# Editing a minibinder against a Rhodococcus trifolii UPF0336 protein

The target is a UPF0336 protein from Rhodococcus trifolii, or possibly one domain of it.

Target sequence: MHSLVGEHFRMPDFYEVGREKIREFATAVQDAHPAHHTEAGAAELGHDTIIASPTFVSVLGGIALENLFEHVIGDYDPGSLLQIDQGFKIHNQIRVGDRLTSDLYLESFRQLAGSDIIVVKNDITDQNGRPMVTTRTTFMAQTGATIDPALTKVVDDVMARASKSRTRTP

The binder is a 77-residue miniprotein that starts as: GEREFRLRLKDPEAAKLMRKAAEKNGFAEKNQAGILNRLIKKIYGPDAFEKPPYITLEIEDPEELKKLLKKYGFKVD

The site includes a target strand running from Leu82 to Ile90, which pairs with the binder's first strand through backbone hydrogen bonds. The target also presents Pro54 and Thr55 in a loop, and a largely polar patch of Val29, Gln30, Asp31, His33 and His36. These meet the binder's second helix and nearby loops.

All structures and binding effects here are computed predictions, not measurements. Each round makes an edit to the best design so far and is judged against it.

## Round 1: N37Q

With N37Q, predicted binding improves. In the binder's second helix, Asn37 hydrogen-bonds to the target's Asp31 and to both the side chain and backbone of Thr55, which it also rests against. Gln37 keeps all of this and reaches the target's Pro54 too. Its extra methylene probably adds nonpolar contact without sacrificing the amide's bonds. The edit is carried forward.

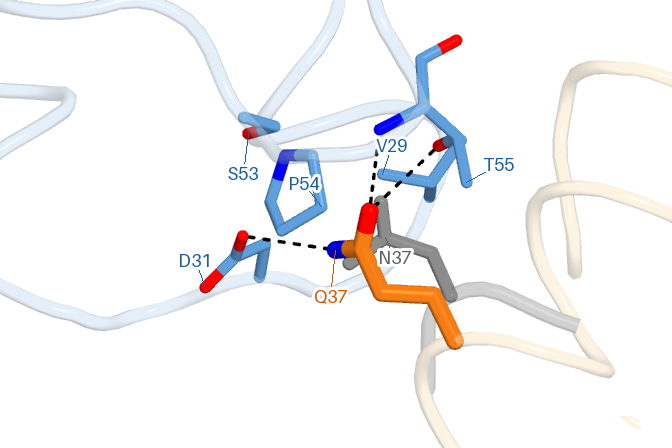
N37Q near the target's Asp31, Pro54 and Thr55, with the old side chain gray, the new one orange and target residues blue. The close-ups each come from a single predicted structure, whose polar contacts are dashed; the text follows the consensus of the predictions, so the two can differ.

## Round 2: R3W

Checked in silico, R3W looks like a wash. Arg3, in the binder's first strand, makes a backbone hydrogen bond with the target's Ile90, lies against that residue and hydrogen-bonds to Gln93. Tryptophan keeps the Ile90 contacts and swaps the Gln93 bond for packing, apparently an even trade. Arg3 stays.

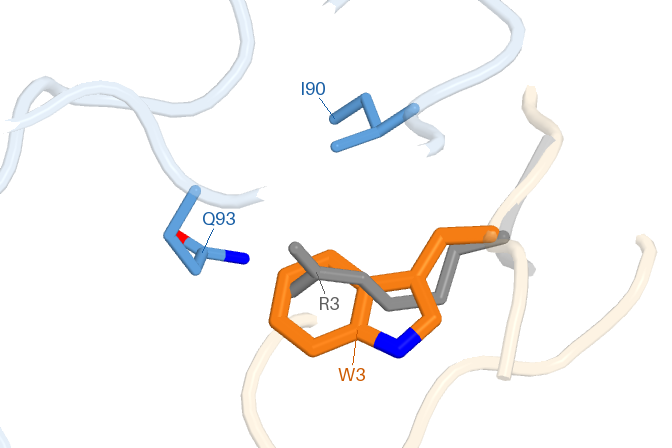
R3W beside the target's Ile90 and Gln93.

## Round 3: Y54F

For the Y54F variant, predicted affinity holds steady. Tyr54, in the binder's second strand, touches the target's Arg166 and shares a backbone hydrogen bond with Arg168. Phenylalanine, lacking the hydroxyl, lies against Lys164 and Ser165 instead. These contacts near the target's C-terminus seem interchangeable, and Tyr54 is retained.

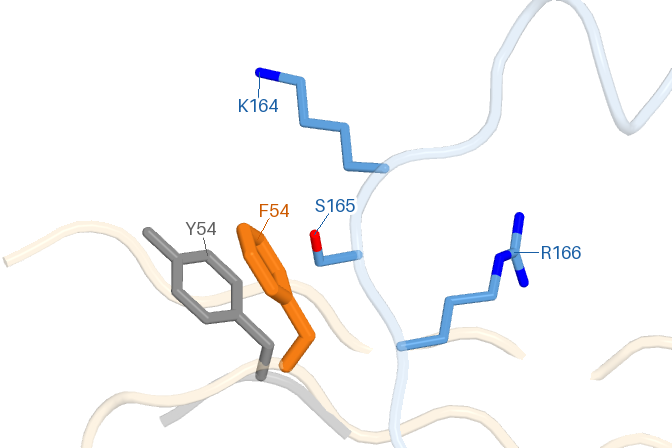
Y54F with the target's Lys164, Ser165 and Arg166.

## Round 4: K10G

No effect on affinity is expected from K10G. The binder's loop residue Lys10 forms a salt bridge with the target's Asp156, whereas glycine makes no lasting contact. Salt bridges exposed to water often contribute little, which may be the case here. The edit is not adopted.

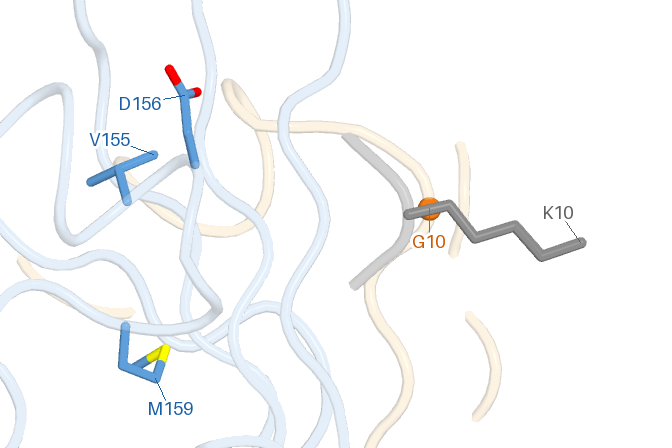
K10G near the target's Val155, Asp156 and Met159.

## Round 5: L7R

L7R is predicted to make the binder bind far worse. Leucine and arginine at this first-strand position make the same backbone hydrogen bond with the target's Gln86, so their direct contacts do not explain the drop. One possibility is that the charge lands somewhere sheltered, where it is costly to strip of water or disturbs the binder's fold. Leu7 stays.

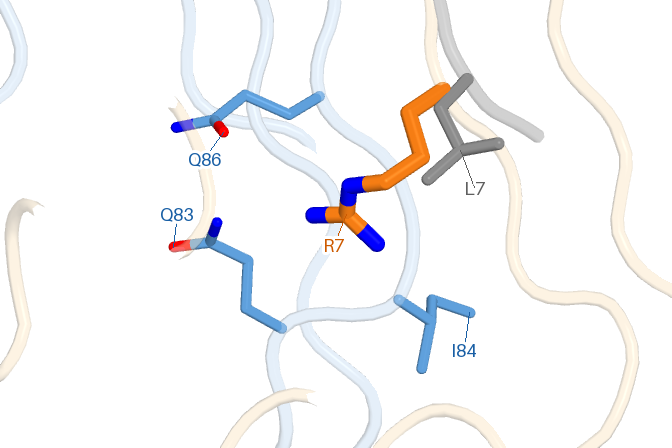
L7R alongside the target's Gln83, Ile84 and Gln86.

## Round 6: A15F

With A15F, modelled binding suffers. Ala15, in the binder's first helix, sits against the target's Ile84, while phenylalanine contacts Leu82 instead. The binder's Arg19 also loses its hydrogen bond to the target's Leu81 backbone. The ring may be too bulky to let the helix settle, and alanine is kept.

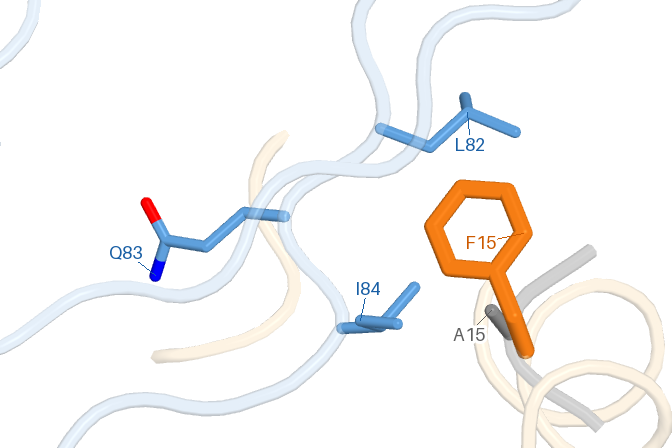
A15F next to the target's Leu82, Gln83 and Ile84.

## Round 7: F5Y

In the models, F5Y looks neutral. Phe5, in the binder's first strand, nestles among the target's Pro54, Thr55, Phe88 and Ile90 and makes a backbone hydrogen bond with Phe88. Tyrosine keeps that bond but packs only against Ile90, while the binder's Ile43 and Leu57 pick up the target's Pro170. Those gains may compensate, or an aromatic ring may be enough. Phe5 remains.

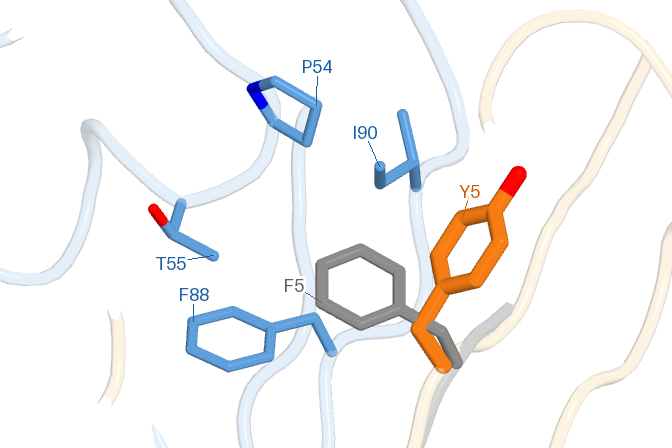
F5Y among the target's Pro54, Thr55, Phe88 and Ile90.

## Round 8: K16A

The computed affinity of the K16A variant is about the same. Lys16, in the binder's first helix, leans on the target's Leu82, and alanine still does. This suggests that the contact needs only the base of the side chain, not its charged tip. The design keeps Lys16.

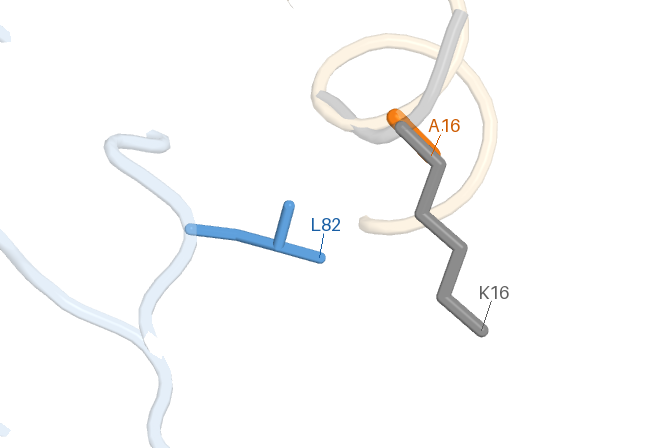
K16A against the target's Leu82.

## Round 9: K41R

The predicted effect of K41R on affinity is beneficial. Lys41, in the binder's second helix, forms a salt bridge with the target's Asp31. Arginine preserves it, lies against His33 and hydrogen-bonds to His36. Nearby, the binder's Arg38 gains a hydrogen bond to the target's Gln30 backbone. Arginine's broad, flat guanidinium group plausibly serves several partners better than lysine's single amine. The edit joins N37Q.

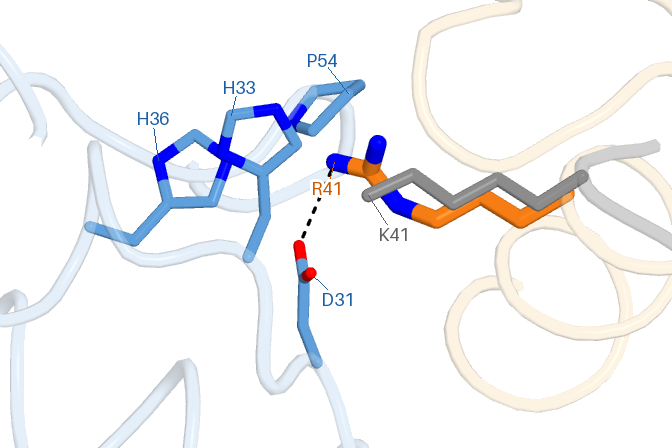
K41R with the target's Asp31, His33, His36 and Pro54.

## Round 10: P52F

P52F makes the binder bind better in the prediction. Neither proline nor phenylalanine at this loop position holds a steady contact with the target, so the contacts offer no explanation. A change in the loop's shape or the binder's internal packing is possible. The best design so far becomes N37Q/K41R/P52F.

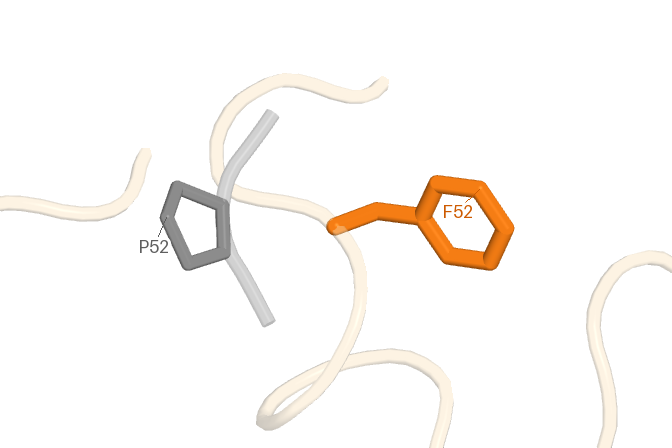
P52F, with no target residue close enough to be drawn.

## Round 11: E50Q

Predicted binding is unaffected by E50Q. The binder's loop residue Glu50 rests against the target's Leu45, and so does glutamine. The two have nearly the same shape, which seems to matter more to this nonpolar neighbor than charge does. Glu50 stays.

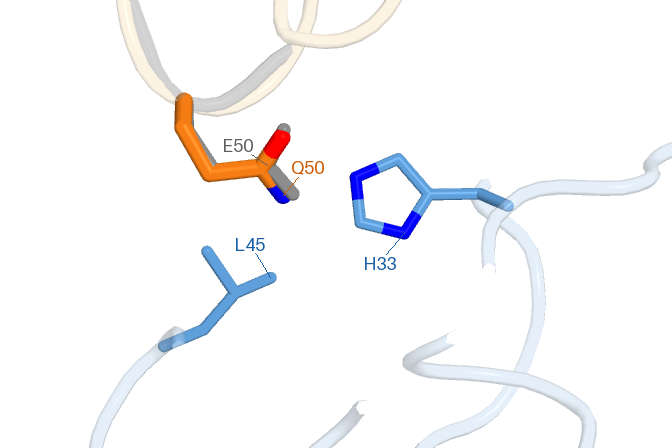
E50Q near the target's His33 and Leu45, with the old binder superimposed on the new pose.

## Round 12: P46S

Tested computationally, P46S looks like an even swap. Proline and serine in this binder loop both only graze the target's His33. The binder's Asp47 loses its hydrogen bond to that histidine, while its Asn31 gains contact with the target's Val29. These shifts seem minor or offsetting, and Pro46 is retained.

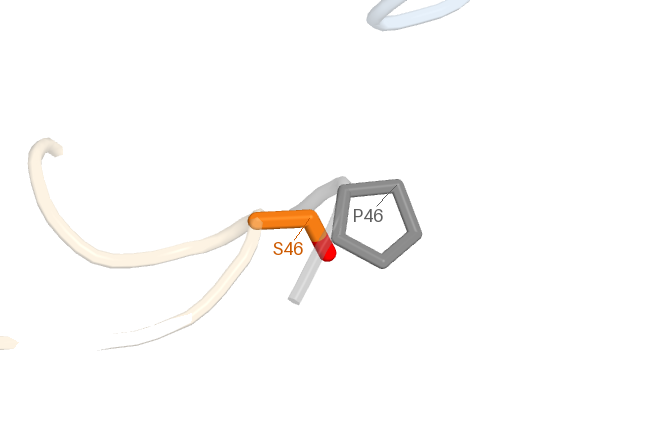
P46S, with no target residue near enough to show.

## Round 13: F5R

For the F5R variant, predicted affinity declines sharply. Arginine keeps the backbone bond to the target's Phe88 but loses all of Phe5's packing with Pro54, Thr55, Phe88 and Ile90. Along the same binder strand, Glu2 lets go of the target's His91 and Leu9 stops packing against Ile84. Since tyrosine is tolerated with reduced packing, the likely problem is replacing an aromatic ring with a flexible, charged chain in a largely nonpolar pocket. Phe5 is kept.

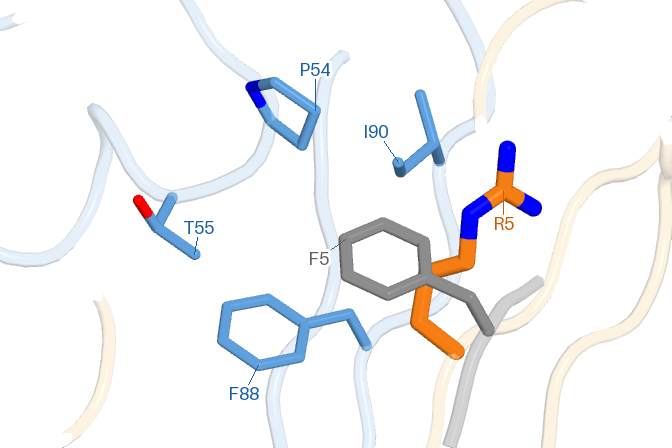
F5R among the target's Pro54, Thr55, Phe88 and Ile90.

## Round 14: L9H

The expected effect of L9H on affinity is detrimental. Leu9, in the binder's first strand, both hydrogen-bonds to the backbone of the target's Ile84 and presses against that residue. Histidine retains only the backbone bond. Its polar ring is probably a poorer partner for isoleucine, and Leu9 stays.

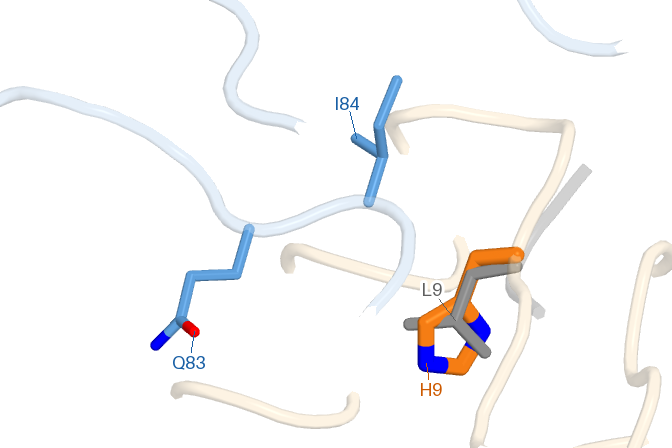
L9H beside the target's Gln83 and Ile84, with the old binder overlaid on the new pose.

## Round 15: R41K

R41K is modelled to make the binder bind worse. Restoring lysine preserves the salt bridge to the target's Asp31 but gives up His33 and His36, and the binder's Arg38 loses hold of the target's Gln30. This mirrors round 9, now with Phe52 present, and suggests that positive charge is only part of arginine's value. Arg41 remains.

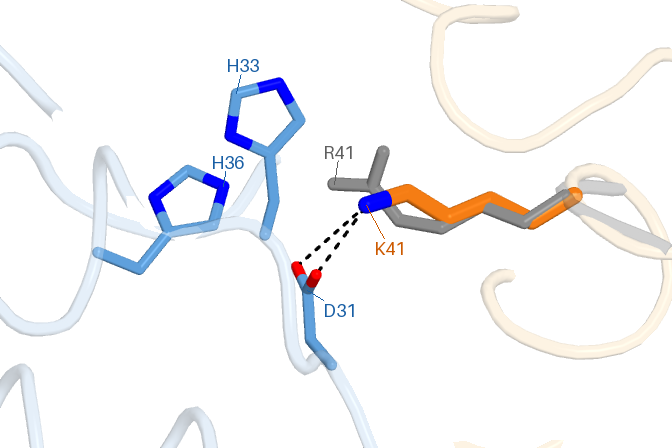
R41K with the target's Asp31, His33 and His36, the old binder laid over the new pose.

## Round 16: F27W

With F27W, computed binding suffers. The binder's loop residue Phe27 lies across the target's Val29 and Gln30, as does tryptophan. However, the backbone of the binder's Asn25 loses its hydrogen bond to Gln30. The larger ring may nudge the loop out of place, a cost that new packing elsewhere does not seem to repay. Phe27 is kept.

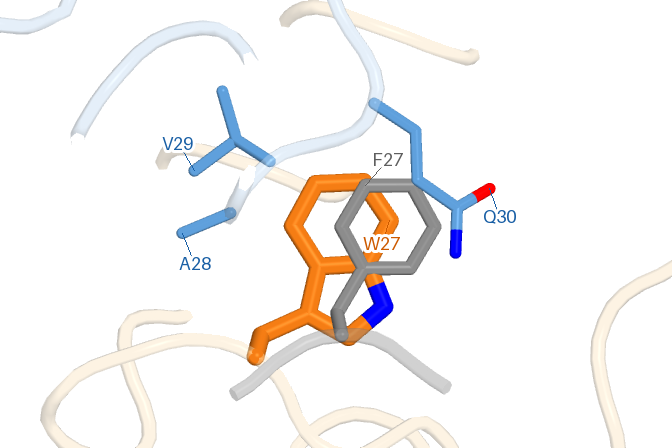
F27W near the target's Ala28, Val29 and Gln30.

## Round 17: R41N

In silico, R41N looks like a downgrade. Where the binder's Arg41 engages the target's Asp31, His33 and His36, asparagine makes no stable contact. It lacks the charge for a salt bridge and is probably too short to reach the histidines. Arg41 stays.

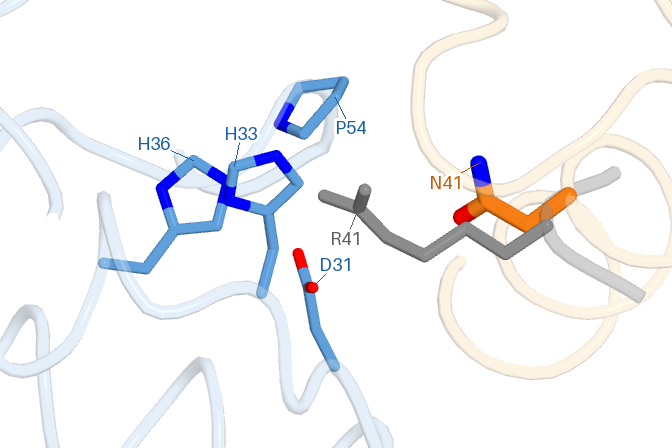
R41N with the target's Asp31, His33, His36 and Pro54.

## The final design

The best design overall is N37Q/K41R/P52F. It is predicted to bind far better than the starting design, and its interface is modelled with confidence.

Final sequence: GEREFRLRLKDPEAAKLMRKAAEKNGFAEKNQAGILQRLIRKIYGPDAFEKFPYITLEIEDPEELKKLLKKYGFKVD

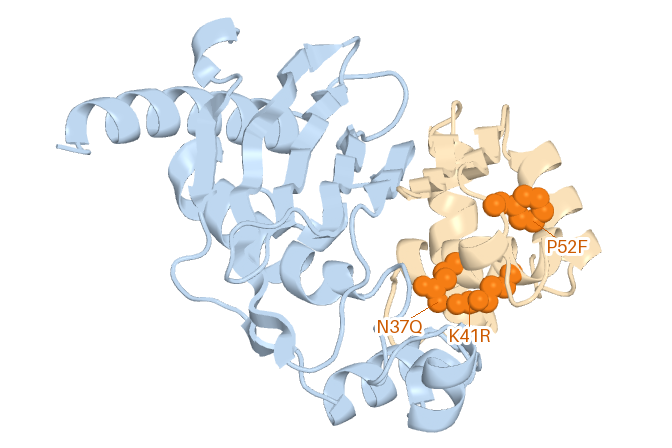
The whole final complex, with the target pale blue, the binder pale orange and side chains that differ from the start as orange spheres.

## What this target wants from a binder

The predictions favor a binder strand paired with the target's Ile84 to Ile90, carrying an aromatic ring at position 5 and leucines at 7 and 9. Backbone pairing alone does not appear sufficient, since it survives in the edited residue even when predicted binding falls steeply.

In the binder's second helix, they favor long polar side chains with several partners: Gln37 for the target's Asp31, Pro54 and Thr55, and Arg41 for Asp31, His33 and His36. They also prefer phenylalanine to proline at binder position 52, for reasons the contacts leave open. Positions 3, 10, 16, 46, 50 and 54 tolerate the edits tried.

Above all, the predictions argue against arginine at binder positions 5 and 7. They also disfavor histidine at 9, lysine or asparagine at 41, and extra bulk at 15 and 27, where alanine and phenylalanine fare better.